Interviewer: The target is rubrerythrin from Desulfuromonadia, possibly just one domain: MSIDLQQAIRNSIQTEKSAMDFYLAGAAYLKDQGARRMFELLAAEEREHAGHYYRIYQGTDIPSLEAFLDAPPDAGSSWLATMRRVIDDSFTEKEALELAMLKEKKLAEFLAGTAAQIADPAVREVFELNARETHNHYLLIEAEYARIMGMVDESDMDAFVRE

The starting nanobody is: QVKLEESGGGSVQAGGSLRLSCAASGHTFSDAAFGWFRQVPGKEREGVARIIDEEDYKWYADSVRDRFTISQDNAKNTVYLQMNSLKLEDTAIYYCTLVADDPRNPGELTRVWGQGTQVTVSS

The two are predicted to dock like this:
């Protein structure tokens, strides 16, 4: 099965922009300082991931990656729309972290699947790298989620101590 | 305009079950965040369950986890709340709600509430 590699790269740049905007919107919503700082860090890492794709992108519709990433959020962004649908008075930080974990898990699986279809080793390595880093994002968020859940029961925080 | 119609409320003895339904009309809602909230008169409304079916995402309040199940039937634009092992403290008015992008104004959100349906649990 072959794919249009330049279109796949372009779509991935757009996804990283959407993920960056998602984390910035979530960071503005979160009240827990640790969770907020984590989302800000993840937004910065999405910029770096976009750079990985941009270096192998041959299209001309993004003359400056920084200008593209710094532009206002795209109204059609599915990541950002999903976060905005859950931000309100009735939503908890727990729900925001669960949504972030889900989005990262689904993206990591998608990128790994896409990498498996890429014959060009240089392009495949970029998708594989970003798939691994996306999975690491999931693990980071999962750890923060467990910490916040432990604030309800302090004994749950000890579950992460290696024995 | 989007409208939500709840049904399935009523009276039941503790330990019993009820299934609430919420039918949406007006728009395609595959990307909506549907939810159930409940309110005891004189108290703050609280979230009970939420589903974003497109994302394969479900959330439950700790007080109902493992007893309530939310689900969505996209063919009927309907969301359900299966409530098992009902307790006296589950007595409340249950409201269906959704949040979705407004198709006429992308990026703007629409939130809609149903009129509510009474659930009464007795000993």
């Amino acid at each position: 099965m072959s794919i249009d590699l330049q279109q796949a790269i372009r779509n991935s740049i757009q996804t990283e922009k959407s993920a960056m905007d998602f984390y910035l919107a979530g960071a503005a919503y979160l009240k827990d300082q640790g969770a907020r700082r984590m989302f800000e860090l993840l937004a910065a890492e999405e910029r770096e991931h976009a750079g990985h794709y941009y270096r192998i992108y041959q299209g001309t519709d993004i003359p400056s990656l920084e200008a593209f990433l710094d532009a206002p959020p795209d109204a059609g962004s599915s990541w950002l729309a999903t976060m905005r649908r859950v931000i309100d008075d009735s939503f908890t930080e727990k729900e925001a972290l669960e949504l972030a974990m889900l989005k990262e898990k689904k993206l990591a699986e998608f990128l790994a699947g896409t990498a498996a279809q890429i014959a060009d080793p240089a392009v495949r390595e970029v998708f594989e790298l970003n798939a691994r880093e996306t999975h690491n994002h999931y693990l980071l968020i999962e750890a923060e989620y467990a910490r916040i859940m432990g604030m309800v029961d302090e004994s749950d925080m000890d579950a992460f101590v290696r024995e | 305009q989007v409208k939500l119609e709840e049904s399935g409320g009523g009276s039941v003895q503790a330990g019993g079950s009820l299934r609430l339904s919420c039918a949406a009309s007006g728009h395609t809602f595959s990307d909506a965040a549907f939810g159930w909230f409940r309110q005891v008169p004189g108290k703050e409304r609280e979230g009970v369950a939420r589903i974003i079916d497109e994302e394969d995402y479900k959330w439950y309040a700790d007080s109902v986890r493992d007893r309530f199940t939310i689900s969505q039937d996209n063919a009927k634009n309907t969301v359900y709340l299966q409530m098992n092992s009902l307790k006296l403290e589950d007595t409340a008015i249950y409201y269906c709600t959704l949040v979705a992008d407004d198709p006429r104004n992308p990026g703007e959100l629409t939130r809609v509430w149903g009129q509510g349906t009474q659930v009464t649990v007795s000993s």

How does it sit?

Designer: It lies against a stretch of target helices and the loop between them. Numbering is sequential along each chain, with no antibody scheme. In CDR2, Arg50 pairs with target Glu95, Glu55 with target Lys103 and Lys106, and Tyr57 rests on target Glu98 and Leu102. CDR1 and CDR3 meet target Arg84, Arg85 and Asp88, while the framework reaches target Ser90 and Lys94. All structures and binding outcomes here are computed predictions, not measurements.

Interviewer: What does D31T+Y57F+L109V do?

Designer: It is predicted to improve binding greatly and becomes the working design. In CDR1, Thr31 keeps the backbone hydrogen bond to target Arg85 and adds a side-chain bond. Phe57 gives up tyrosine's hydrogen bond to target Glu98 but packs more broadly, now reaching Glu95 and Leu99, which plausibly suits this leucine-lined patch. In CDR3, Val109 packs on target Arg84 as leucine did. Elsewhere, binder Arg50 bonds to the backbone of target Val86, binder Arg65 pairs with target Glu98, and binder Gly107's backbone bonds to target Arg84. No single change can take the credit.

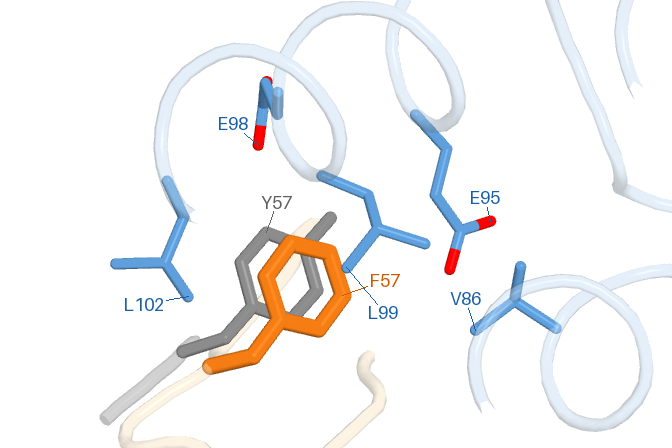
Y57F near target Val86, Glu95, Glu98, Leu99 and Leu102, with the old side chain gray, the new one orange and target residues blue. Dashes in these pictures mark polar contacts in a single prediction; the description keeps to bonds found in a majority of the models.

Interviewer: What about G107S, in CDR3?

Designer: Predicted affinity decreases sharply. Gly107 offers a backbone hydrogen bond to target Arg84, and with serine no reliable binding arrangement emerges. The loop may need glycine's flexibility or lack of bulk.

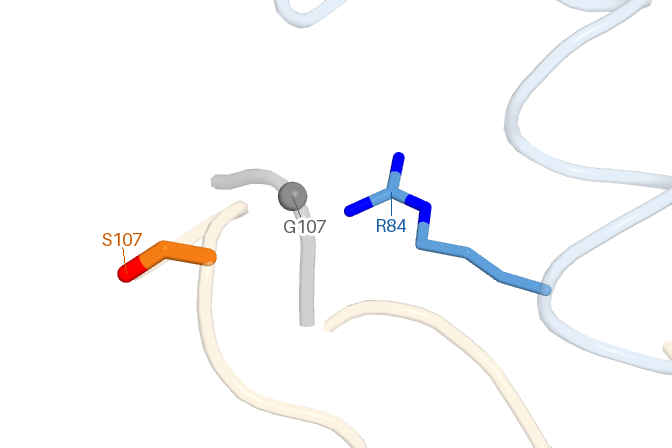
G107S beside target Arg84.

Interviewer: And E55Q+F57W+R111I?

Designer: That is expected to be a much weaker binder, with no convincing placement. It removes the charges pairing binder Glu55 with target Lys103 and binder Arg111 with target Asp88, and enlarges the ring at 57. Any of these could contribute.

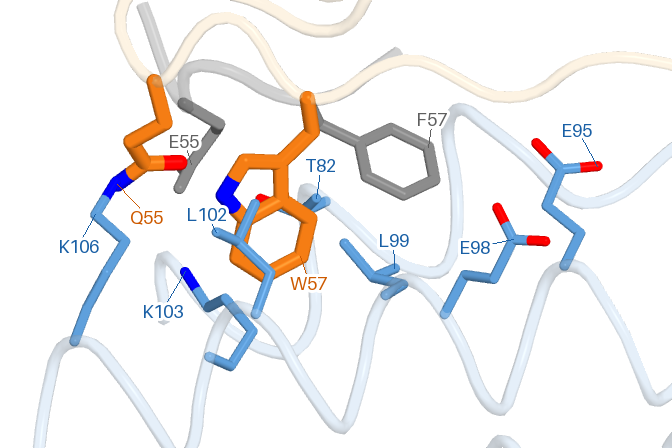
E55Q and F57W overlaid on the earlier pose, near target Thr82, Glu98, Leu102 and Lys103.

Interviewer: Suppose that CDR3 arginine becomes lysine, R111K.

Designer: The change is predicted to be harmless, but brings no gain, so arginine stays. Lysine also forms the salt bridge to target Asp88, suggesting either positive side chain serves.

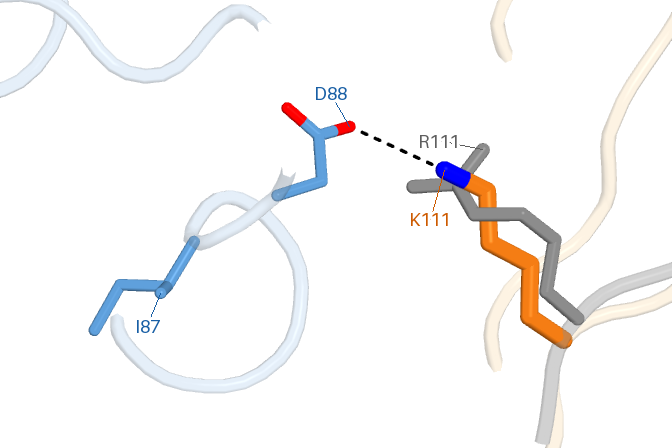
R111K near target Ile87 and Asp88.

Interviewer: How does E55Y fare?

Designer: It is predicted to impair binding severely. Glu55 hydrogen-bonds to target Thr82, pairs with Lys103 and bonds through its backbone to Lys106. The tyrosine variant cannot be placed with confidence, perhaps because a bulky neutral ring replaces that carboxylate.

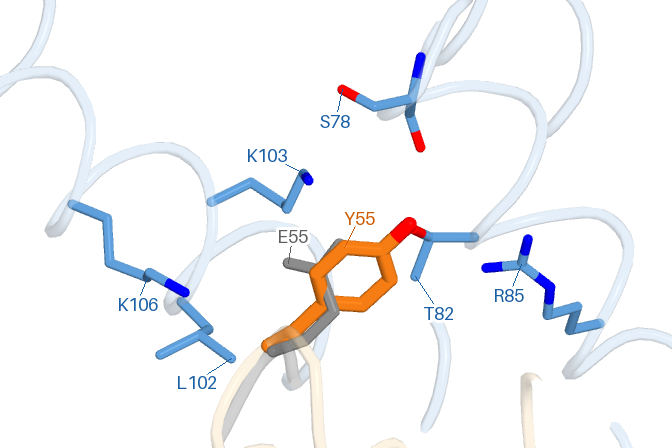
E55Y overlaid on the earlier pose, near target Thr82, Lys103 and Lys106.

Interviewer: And E55D?

Designer: It is a poorer predicted binder, although aspartate keeps glutamate's contacts. Binder Arg50 gains packing on target Glu95 but loses its bond to Val86, binder Phe57 leaves target Glu95, and binder Arg65 approaches the like-charged target Lys94. The shorter side chain may pull its neighbours out of position.

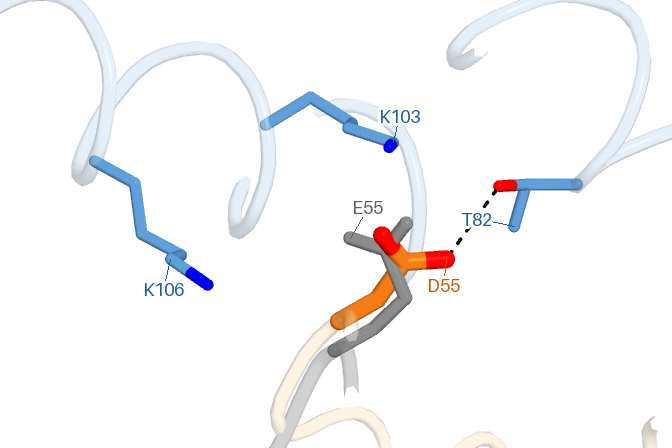
E55D with target Thr82, Lys103 and Lys106.

Interviewer: What happens with V99T+N105D+G107S, all in CDR3?

Designer: Predicted affinity falls steeply, and the nanobody shifts. Thr99 only grazes target Arg85 and Asp89, where valine packed on Arg85. Position 105 has no lasting contact before or after, and Ser107 loses the bond to target Arg84. Binder Thr31 and Ile52 find new packing, but binder Arg50 lets go of target Val86 and Asp88. G107S is a likely contributor, given its predicted harm alone.

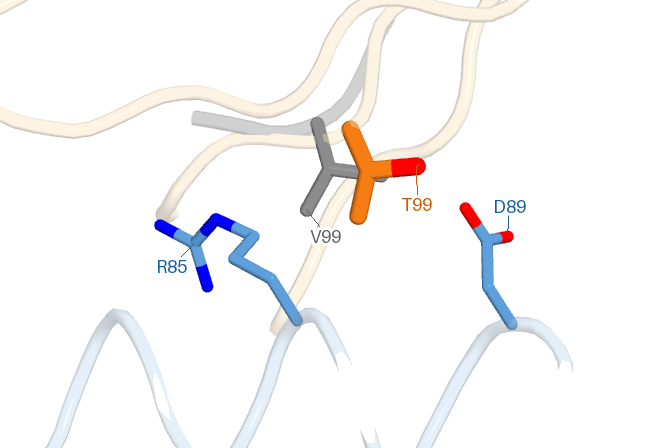
V99T near target Arg85 and Asp89.

Interviewer: What about T31E+E55Y+F57N?

Designer: This is a far poorer predicted binder, without a dependable pose. E55Y alone could account for that, so we learn little about replacing Thr31, which bonds to target Arg85, or putting a small polar asparagine against the target's leucines.

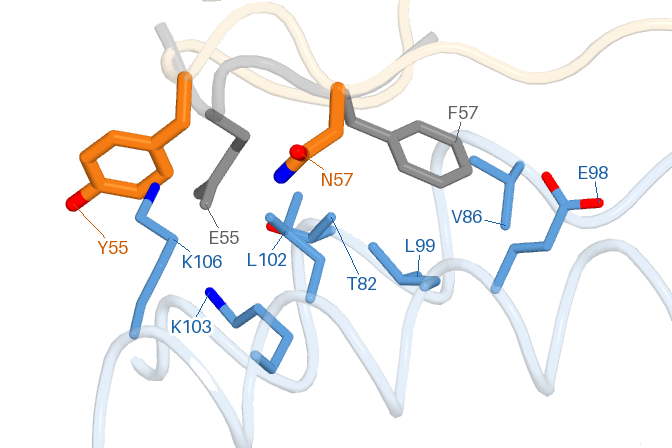
E55Y and F57N overlaid on the earlier pose, near target Thr82, Leu99, Leu102 and Lys103.

Interviewer: How about E54R, in CDR2?

Designer: It is predicted to be very harmful, leaving the binding arrangement uncertain. Glu54 only brushes target Lys106, so lost contacts explain little. Arginine may be repelled by this positively charged part of the target.

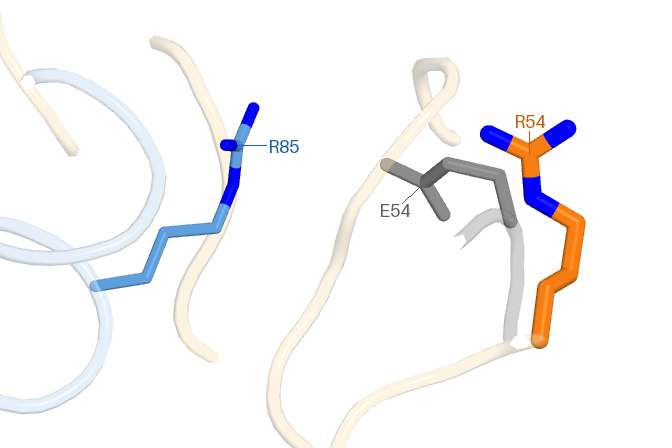
E54R near target Arg85.

Interviewer: What does V109I do?

Designer: Predicted affinity decreases. Isoleucine still packs on target Arg84, but binder Gly107 loses its backbone bond to that residue. The bond is also absent in the starting design, with leucine at 109, so a larger side chain may hold the loop away.

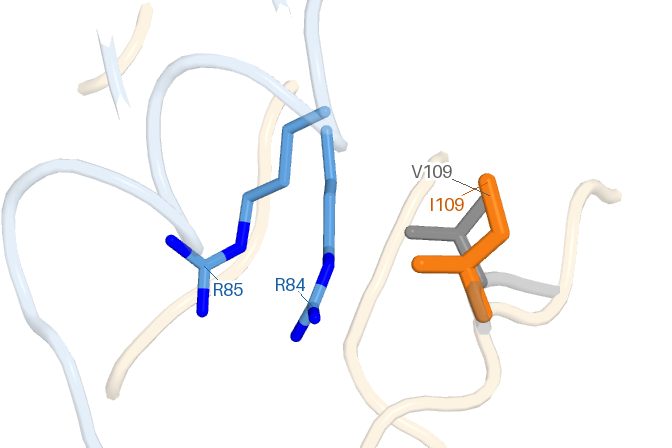
V109I beside target Arg84 and Arg85.

Interviewer: And D101Y, in CDR3?

Designer: Expect a much weaker binder. Asp101 forms a salt bridge with target Arg85, and the tyrosine variant has no trustworthy placement. Lost charge pairing, added bulk or both could be responsible.

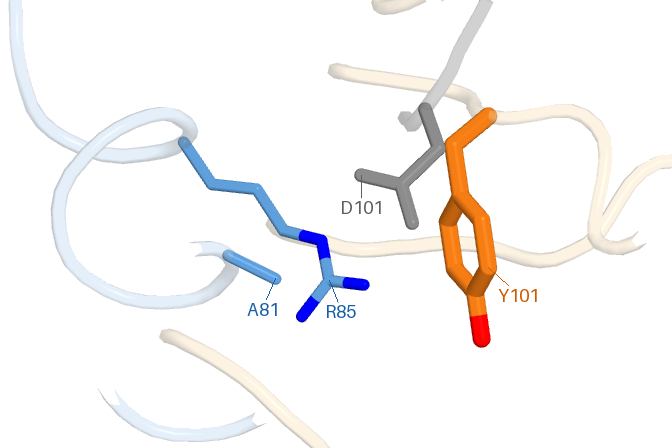
D101Y overlaid on the earlier pose, near target Ala81 and Arg85.

Interviewer: What about V99T by itself?

Designer: It is predicted to improve binding, and joins the working design. Threonine packs on target Arg85 just as valine does, so the contacts don't explain the gain. A similar shape with a hydroxyl may suit these charged surroundings. The earlier trial containing V99T therefore probably suffers from its other changes.

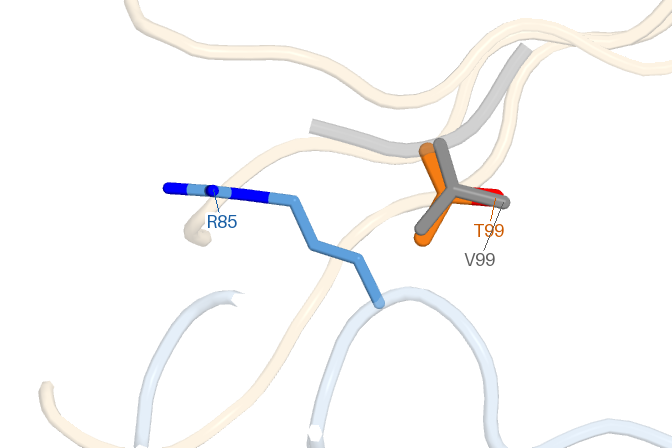
V99T against target Arg85.

Interviewer: How does F34V+K58T+R111K compare?

Designer: Predicted affinity is essentially unchanged, and the working design stays. Position 34 in CDR1 makes no persistent target contact either way, and 58 in CDR2 only skims target Glu98. Lys111 forms a salt bridge with target Asp88, where arginine now simply packs, with no net benefit for the set.

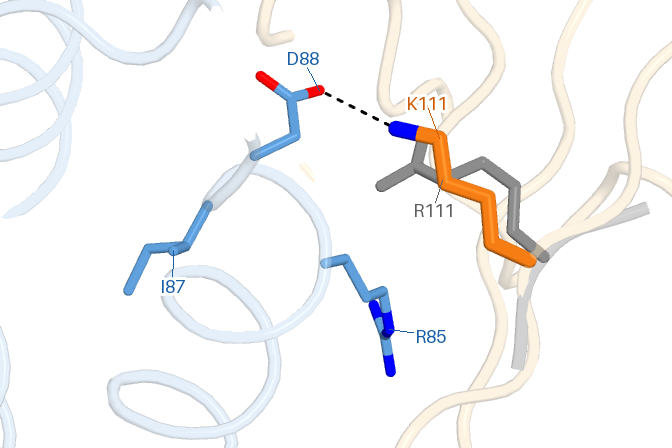
R111K near target Arg85, Ile87 and Asp88.

Interviewer: And R50P+E54N+G107Y?

Designer: Together they are predicted to impair binding heavily, and no credible pose remains. Binder Arg50 bonds to target Ser90 and the backbone of Val86, packs on Val86, and pairs with Asp88 and Glu95. Proline cannot reproduce that network. The trial also neutralizes Glu54 and replaces the sensitive Gly107, so the blame cannot be divided.

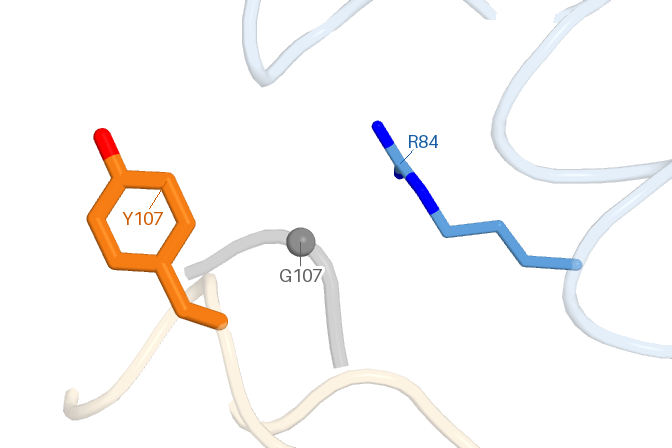
G107Y overlaid on the earlier pose, beside target Arg84.

Interviewer: What happens with A33M, in CDR1?

Designer: It is expected to be a weaker binder. Methionine keeps alanine's packing on target Arg85 and adds Val86, but binder Arg50 stops packing on Val86 and framework Phe37 leaves target Ser90. The extra bulk seems to displace useful contacts.

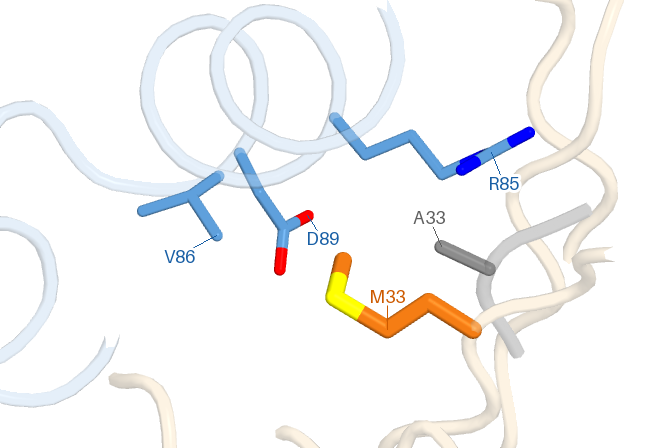
A33M near target Arg85, Val86 and Asp89.

Interviewer: What about R50M?

Designer: Predicted affinity drops sharply, and the model cannot settle on a pose. Methionine is long but lacks arginine's charged tip, so it cannot pair with target Asp88 and Glu95. Packing alone appears insufficient.

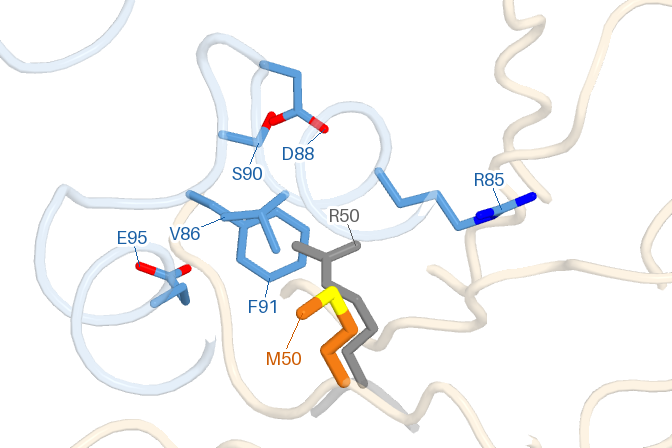
R50M among target Val86, Asp88, Ser90 and Glu95.

Interviewer: And a polar residue there, R50N?

Designer: That too is a far poorer predicted binder, with no secure placement. Asparagine can hydrogen-bond, but is short and neutral. Both results suggest this acidic site needs positive charge, probably with arginine's reach.

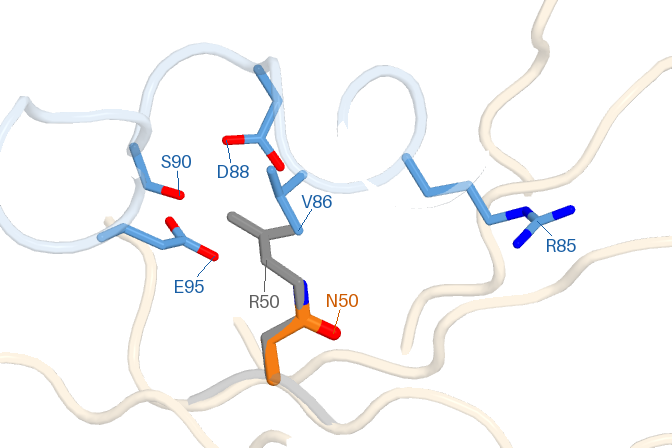
R50N overlaid on the earlier pose, among target Val86, Asp88, Ser90 and Glu95.

Interviewer: Which design comes out best overall?

Designer: The one carrying D31T+Y57F+L109V+V99T. It is expected to be a much stronger binder than the start, though its modelled interface is only moderately confident. Its sequence is: QVKLEESGGGSVQAGGSLRLSCAASGHTFSTAAFGWFRQVPGKEREGVARIIDEEDFKWYADSVRDRFTISQDNAKNTVYLQMNSLKLEDTAIYYCTLTADDPRNPGEVTRVWGQGTQVTVSS

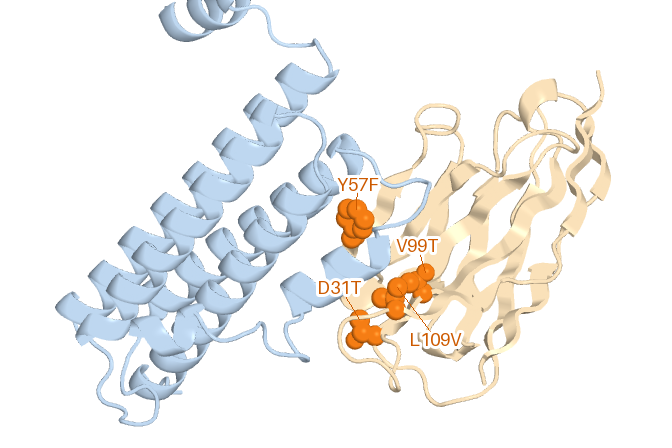
The final complex, with the target pale blue, the binder pale orange and side chains differing from the start as orange spheres.

Interviewer: So what does this target want from a binder?

Designer: The predictions favor matched charges: binder Arg50 between target Asp88 and Glu95, a full-length glutamate at 55 for target Thr82 and Lys103, and Asp101 for target Arg85. Arginine or lysine serves at binder 111. Framework Asp62 and Arg65 add pairings with target Lys94 and Glu98, though neither is varied.

Around target Arg84 and Arg85, they favor compact binder residues: Ala33, Thr99, Gly107 and Val109. Binder Phe57 on target Leu99 and Leu102, and Thr31 beside target Arg85, belong to the best design, but their individual contributions are unresolved.

The predictions argue against neutralizing binder positions 50, 55 or 101, shortening 55, putting arginine at 54, or adding bulk at 33, 107 or 109.